User: The surface of SirA, a protein from Alphaproteobacteria, that this binder covers is built from strand residues T40, E42, V64 to K69, L84 and H86, helix residues P55, N56, L59 and E60, and loop residues P9 and P11. Much of it is greasy, with charges at E42, E60 and K69. The binder is a nanobody, numbered sequentially along the chain.

Target sequence: MTKHEKFSPAPFQLDITSEVCPLTFVKTKLMLEKMPVNSTLEIRLKGKEPLKNVPNSILEHGYVILSFKPEEPYGALDRIHRLLVHKN

Starting nanobody, the first reference: QVQLQESGGGLVQPGGSLRLSCAASGRTFSTHNMSWFRQAPGKEREFVAVALWDGGATFYADSVQGRFTVSRDDAKNTVYLQMNSLKPEDTAVYYCAIKDYRGGKVISTYWGQGTQVTVSA

Structure prediction before any mutation:
Amino acid sequence: MTKHEKFSPAPFQLDITSEVCPLTFVKTKLMLEKMPVNSTLEIRLKGKEPLKNVPNSILEHGYVILSFKPEEPYGALDRIHRLLVHKN
Amino acid sequence: QVQLQESGGGLVQPGGSLRLSCAASGRTFSTHNMSWFRQAPGKEREFVAVALWDGGATFYADSVQGRFTVSRDDAKNTVYLQMNSLKPEDTAVYYCAIKDYRGGKVISTYWGQGTQVTVSA
């Protein structure tokens, strides 16, 4: 079977587009710690530093990245992205 | 029946390079993220790299950033790990892994059997 099946909307949402490090990953970590295992979190984030550091921190803590894509198909490299994370 | 088969491991001197391959069979994984993990003797299995299917982003453990490159060839159902500037601390069994997700939940995780990489003088 080659049919692609999209993920359901994440039950949890976090917008850190107004944050700077370290609060970007501190808030992300706190949310993930509160969430049930086997659930997903969609994060809105922007800026060169958060776009690098938040995904790296997620992977270092043993969580899983499912998707990482810009919100708009064109624009600055540091524009808003959506990061979909699975708590295993 | 799904199988993941790693290849390309071996013995190499410090500073050397190796290219690992992981061929998947039994199912198409062009819409799945493909990952590399490694396990050194006496240590826990650790994340190395991931290639996302949608949008093509790649991520790396800090210890390999700038030295390793993950890539994928969806037509061949295969993920690769190019390892440059190898160090003795890169010695490990390297595994590929693919997690199958539905509705935001892990249905299953497929693991390869592993390929040994040894970096020593």

What does D54N do? It sits in CDR2.

Reply: First, a caution: both the structures and the changes in binding given here are computed, and nobody has measured them. D54N is predicted to weaken binding, so the reference keeps D54. In the reference, the binder's D54 lies against the target's K69 and forms a salt bridge with it. The model finds no dependable placement for the variant. Asparagine is similar in size but uncharged, so the lost charge pairing is a likely reason.

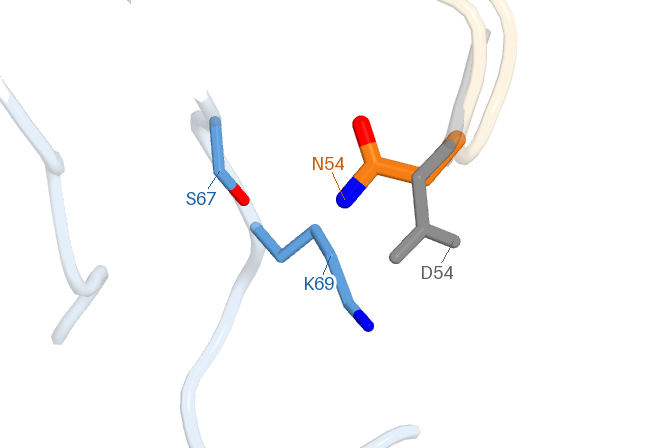
D54N, with the old side chain in gray, the new one in orange and target residues S67 and K69 in blue. Here and below, any dashes link polar atoms that lie close in one sampled model; the discussion ignores those that don't recur across predictions.

User: And N33I, in CDR1?

Reply: This substitution is expected to hurt, and N33 stays. The N33 side chain hydrogen-bonds to the target's backbone at I65 and L66. Isoleucine cannot make such bonds, which may be the cost, although the variant's pose is too uncertain to show what replaces them.

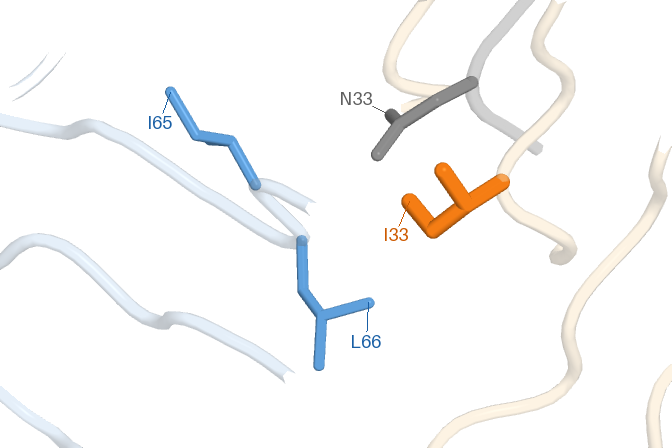
N33I beside target residues I65 and L66.

User: Next is K99F, in CDR3. How does it fare?

Reply: K99F is predicted to strengthen binding, and F99 joins the reference. K99 already rests on the target's V64, and F99 does too. Nearby, the binder's Y101 gains contact with L84 and V106 with L66, while L52 loses S67. An aromatic ring probably suits this greasy patch better than a charged lysine.

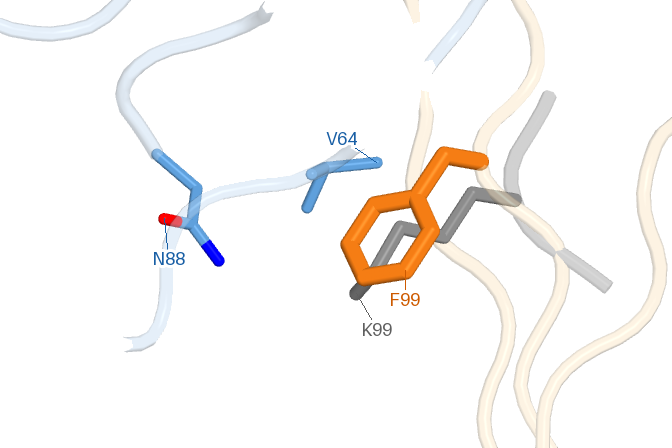
K99F, with target residues V64 and N88.

User: With F99 in place, what about N33P?

Reply: A large gain: N33P is predicted to strengthen binding greatly, and P33 is carried forward. The side-chain hydrogen bonds to I65 and L66 disappear, and proline instead lies against L66. L52 touches S67 again and Y101 reaches T40, though D62 loses a backbone hydrogen bond to E60. Proline's rigidity and greasy character may both suit the site, but the contacts alone don't account for so large a change.

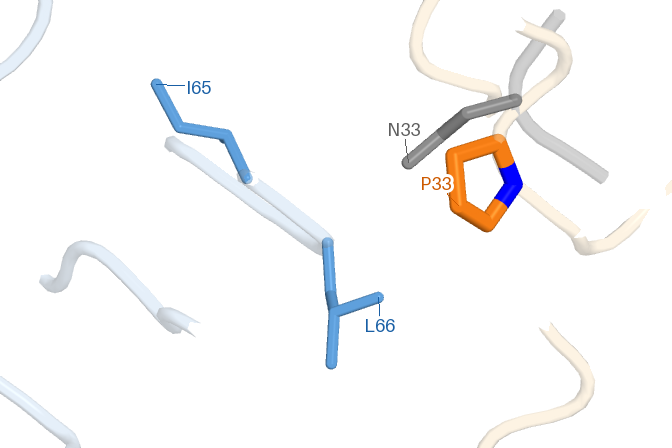
N33P, with target residues I65 and L66.

User: Now a triple variant: P33Y, L52F and F99N together.

Reply: Together they are expected to hurt badly, and all three are dropped. In the reference, P33 touches L66, L52 covers I65, S67 and F68, and F99 covers V64, L66 and H86. None of the replacements has a reliable modelled position. Putting polar asparagine on a greasy patch is a plausible cost, but the variant cannot say which substitution does the harm.

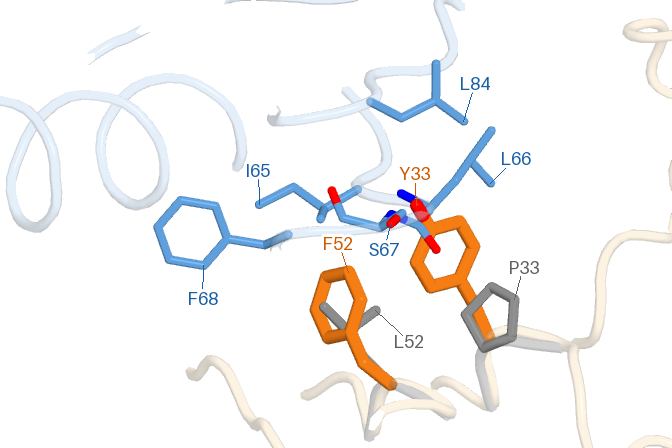
L52F and P33Y, with target residues I65, L66, S67, F68 and L84.

User: What does G104L do on its own, in CDR3?

Reply: It is predicted to weaken binding greatly, so G104 remains. G104 offers a backbone hydrogen bond to the target's T40. L104 reaches P11, E42 and L84 instead, but that bond goes, Y101 loses T40 and the whole pose shifts. The larger side chain seems to gain its contacts at the expense of the existing fit.

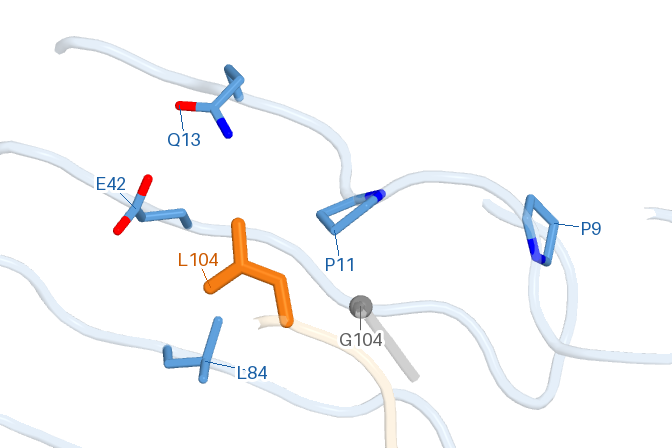
G104L, with target residues P9, P11, Q13, E42 and L84.

User: And L52Y, in CDR2?

Reply: L52Y is expected to hurt, by a wide margin, and L52 stays. Leucine sits on I65, S67 and F68. Tyrosine is bulkier and carries a hydroxyl, so it may not fit the same space; with no trustworthy pose for the variant, that remains a guess.

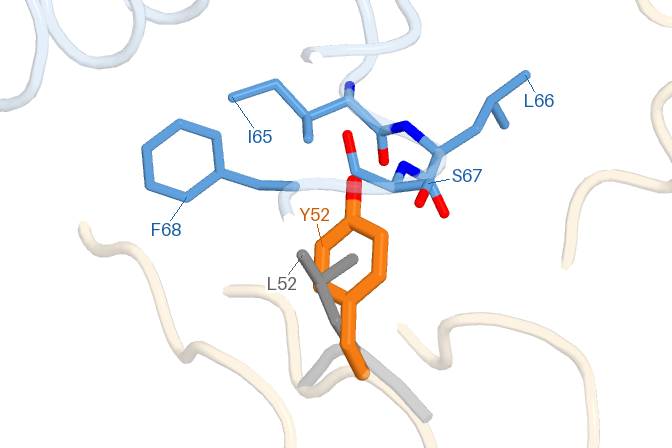
L52Y, with target residues I65, L66, S67 and F68.

User: Back to position 54: what about D54E, which keeps the negative charge?

Reply: Binding is predicted to weaken, and D54 is retained. In the current reference, D54 hydrogen-bonds to S67 and lies against K69. E54 holds no lasting contact with the target, while L52 loses S67 and G104 loses its backbone bond to T40. Charge alone appears insufficient here; the longer side chain may place it poorly.

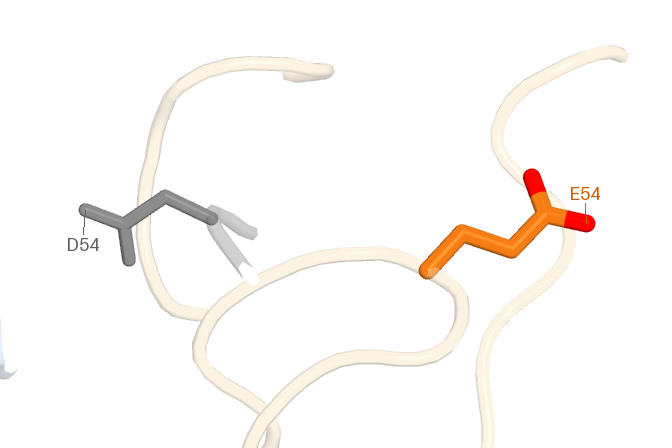
D54E, with no target residue close enough to be drawn.

User: Another triple: L52G, F99L and Y101F.

Reply: This variant is predicted to weaken binding greatly, and none of its substitutions is kept. The reference has L52 on I65, S67 and F68, F99 on V64, L66 and H86, and Y101 on T40, L66 and L84. The new side chains have no confident positions. Glycine removes all of leucine's greasy surface, a likely cost, but the three effects cannot be separated.

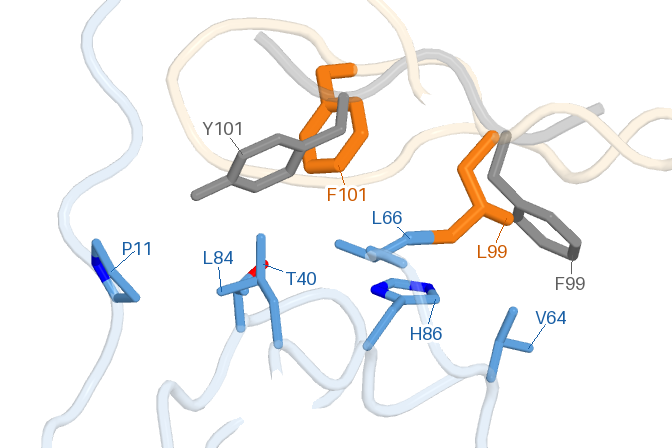
F99L and Y101F, with target residues P11, T40, V64, L66, L84 and H86.

User: What of V50E, also in CDR2?

Reply: V50E is expected to hurt severely, so V50 stays. Valine only grazes I65, so there is little direct contact to lose. The likelier problem is a negative charge set beside greasy residues, though the model gives E50 no clear placement.

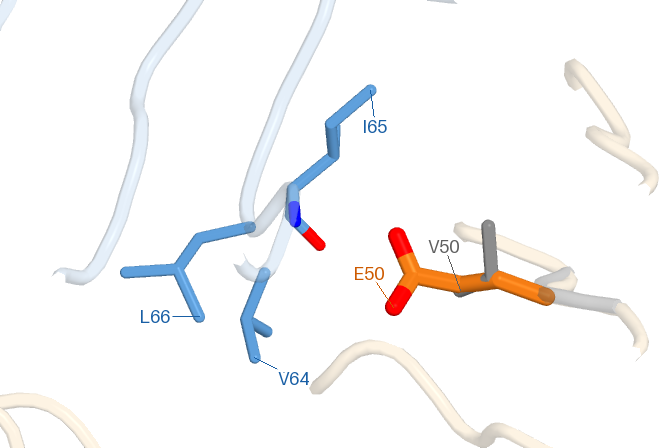
V50E, with target residues V64, I65 and L66.

User: Next, W53G, G103N and G104L come together.

Reply: The combination is predicted to strengthen binding, and all three substitutions enter the reference. W53 had only a slight touch on L66, and G103 on S8 and P9; G53 and N103 have no steady contact. L104 lies on P11 and L84 while keeping the backbone hydrogen bond to T40, although Y101 loses T40. The added greasy contact may help, but credit belongs to the set, especially as G104L alone did poorly in the earlier reference.

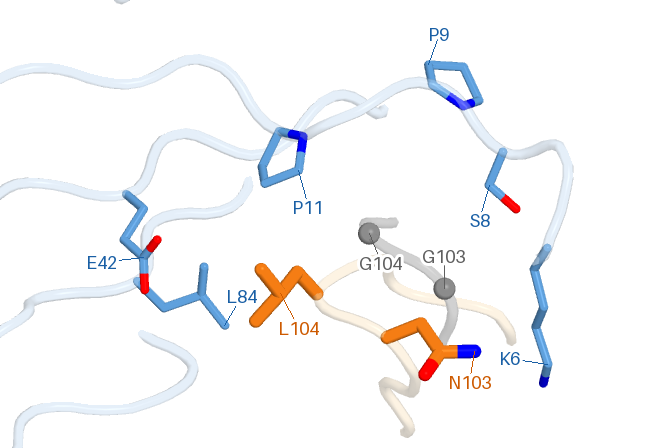
G104L and G103N, with target residues K6, S8, P9, P11, E42 and L84.

User: On this updated reference, what does Y101S do?

Reply: Y101S is predicted to weaken binding greatly, and Y101 stays. Tyrosine covers L66 and L84, whereas serine just brushes L66. The pose shifts and L104 loses its backbone bond to T40, even as T109 gains a backbone bond to H4. Serine is probably too small to fill the space.

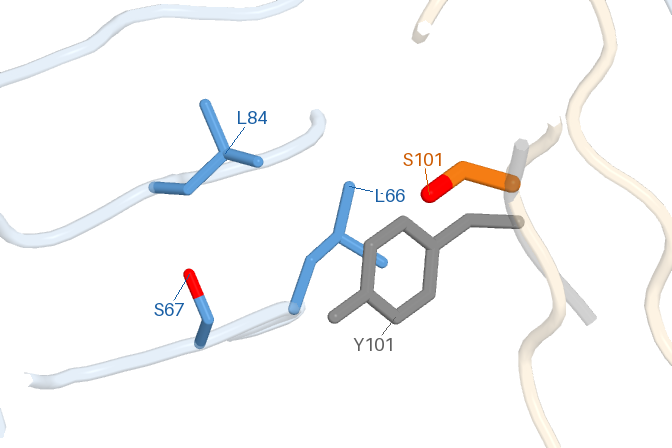
Y101S, with target residues L66, S67 and L84.

User: And F59V, in CDR2?

Reply: A large loss: F59V is expected to hurt, and F59 is kept. The phenylalanine spans P55, L59, I65 and F68 on the target; valine keeps only L59. Both are greasy, so the missing size looks like the problem.

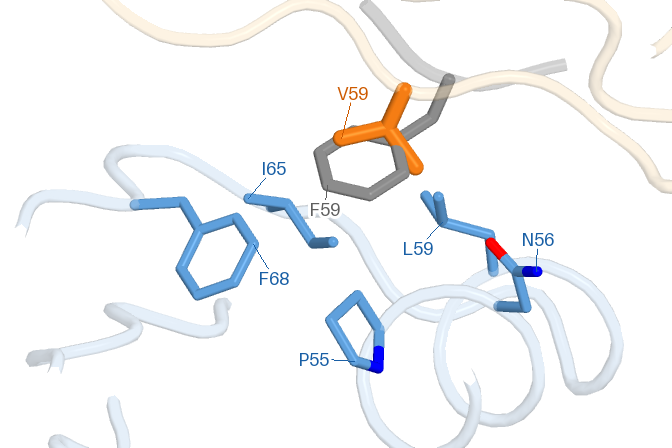
F59V, with target residues P55, N56, L59, I65 and F68.

User: What about F99L by itself?

Reply: Binding is predicted to weaken greatly, so F99 remains. F99 touches V64 and L66, and L99 touches only V64. Leucine is greasy but lacks the flat ring, which may be what this spot rewards.

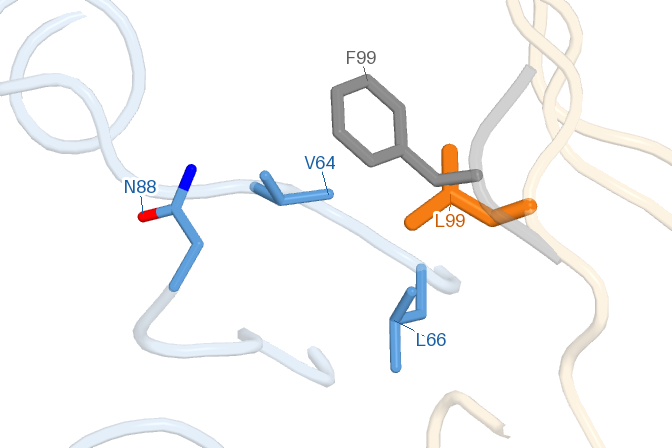
F99L, with target residues V64, L66 and N88.

User: Position 33 again: P33N, which restores the starting residue.

Reply: P33N is expected to hurt, and proline stays. Asparagine does recover its side-chain hydrogen bonds to the backbone of I65 and L66. However, L52 loses I65 and S67, and F59 loses I65. The recovered bonds apparently don't repay the weaker greasy packing around them.

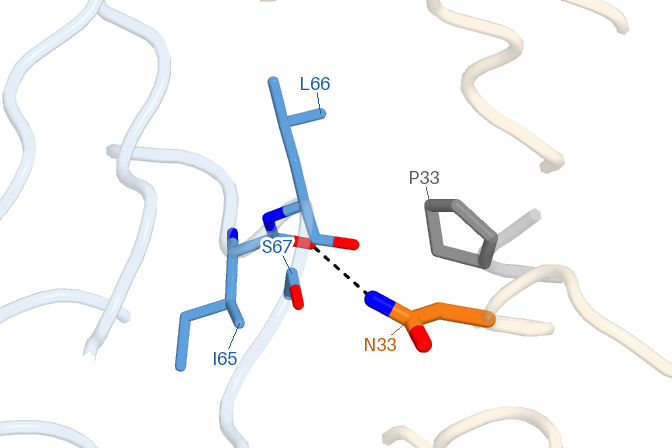
P33N, with target residues I65, L66 and S67.

User: Does L104F change anything?

Reply: Hardly: L104F is predicted to leave binding about the same, and the reference keeps L104. Both side chains lie on P11 and L84, and both residues keep the backbone hydrogen bond to T40. Either greasy side chain seems to serve.

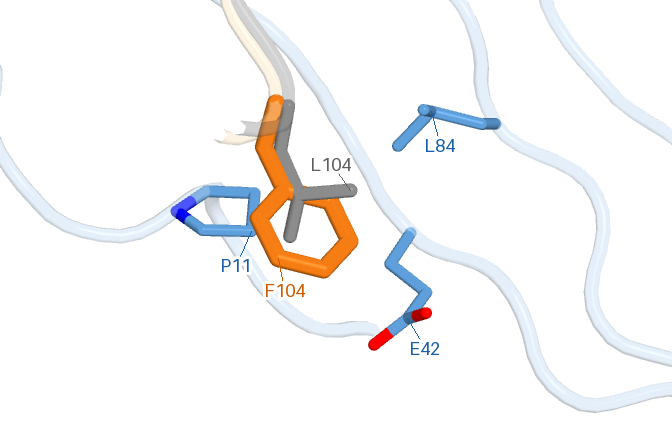
L104F, with target residues P11, E42 and L84.

User: And R102V, also in CDR3?

Reply: No real change is expected, and R102 is kept. In the starting model R102 paired with the target's E5, but in the current reference it has no steady contact, and neither does V102. With nothing lasting to lose, a neutral result makes sense.

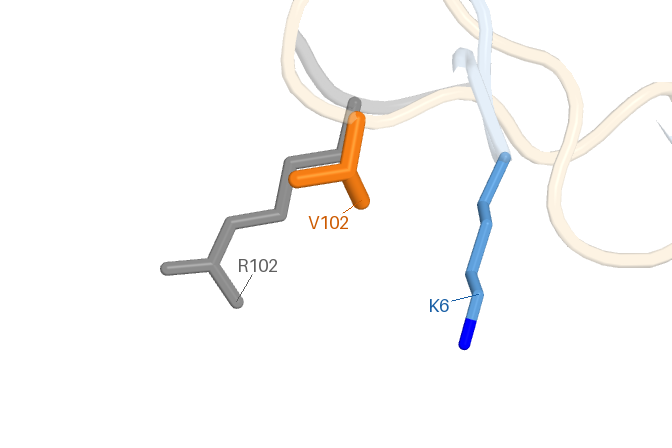
R102V, with target residue K6.

User: Y101T is next.

Reply: Y101T is predicted to weaken binding greatly, so Y101 stays. Threonine still touches L66 but loses L84, and the pose moves. L52 and I107 pick up L66, and I107 also H86, while L104 loses P11 and V106 loses L66 and H86. The new contacts don't make up for the aromatic side chain, again perhaps a matter of size.

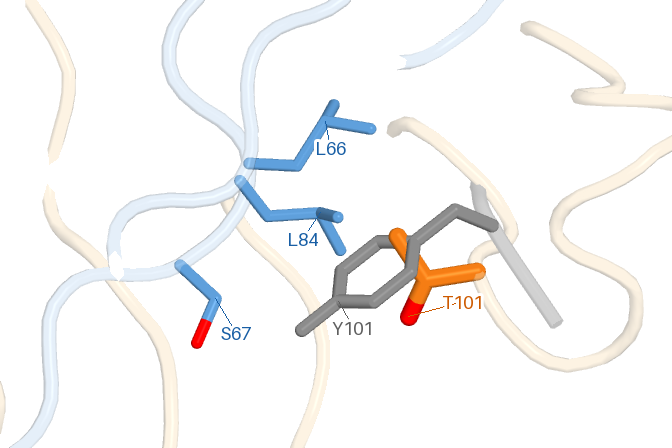
Y101T, with target residues L66, S67 and L84.

User: What about F59S, Y101F and L104Y together?

Reply: The trio is expected to hurt badly, and none is adopted. S59 just grazes L59, where F59 covered P55, L59, I65 and F68. By contrast, F101 keeps L66 and L84, and Y104 keeps P11, L84 and the backbone bond to T40. Losing F59 is the plainest suspect, in line with F59V, but this variant doesn't isolate it.

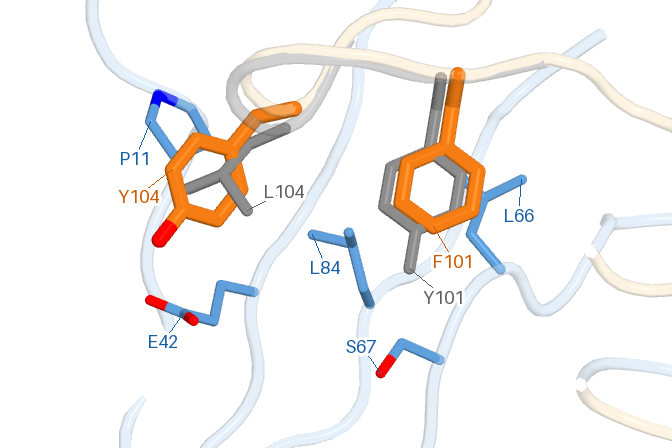
L104Y and Y101F, with target residues P11, E42, L66, S67 and L84.

User: Which design stands as the overall best?

Reply: The reference set by W53G, G103N and G104L, which also carries K99F and N33P. It is predicted to bind far more strongly than the start.

Final nanobody: QVQLQESGGGLVQPGGSLRLSCAASGRTFSTHPMSWFRQAPGKEREFVAVALGDGGATFYADSVQGRFTVSRDDAKNTVYLQMNSLKPEDTAVYYCAIFDYRNLKVISTYWGQGTQVTVSA

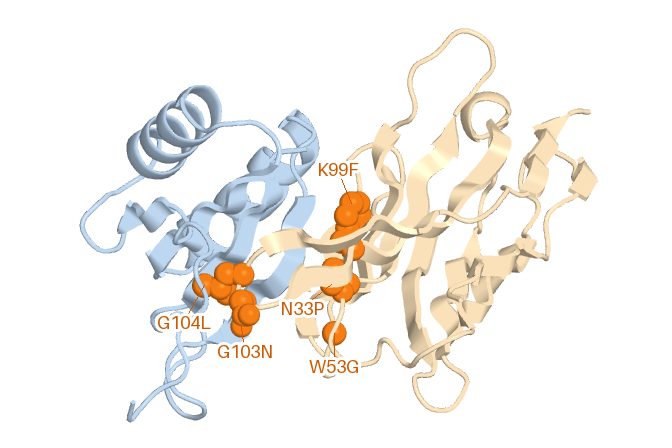
The whole final complex, with SirA in pale blue, the nanobody in pale orange and the changed side chains as orange spheres.

User: So what does this target want from a binder?

Reply: The predictions favor greasy side chains of the right size over the strand residues V64 to F68 and L84. F59 and F99 should stay large and aromatic: valine at 59 and leucine at 99 each cost a lot. Y101 needs its bulk, since serine and threonine both fail; phenylalanine there was seen only in mixed variants, so it stays open. L52 is favored over tyrosine, while phenylalanine and glycine were never tested alone.

At 33, proline is favored over asparagine, even though asparagine can hydrogen-bond to the target. At 104, leucine and phenylalanine look equivalent beside P11 and L84, but only with G53 and N103 present; leucine without them did badly. At 54, aspartate suits K69 better than either uncharged asparagine or longer glutamate.

Avoid a negative charge at 50, beside I65, and avoid shrinking the side chains that cover the greasy patch. Position 102 looks tolerant, at least of valine. D62 sits near the target's E60, a pairing of like charges that no variant examines.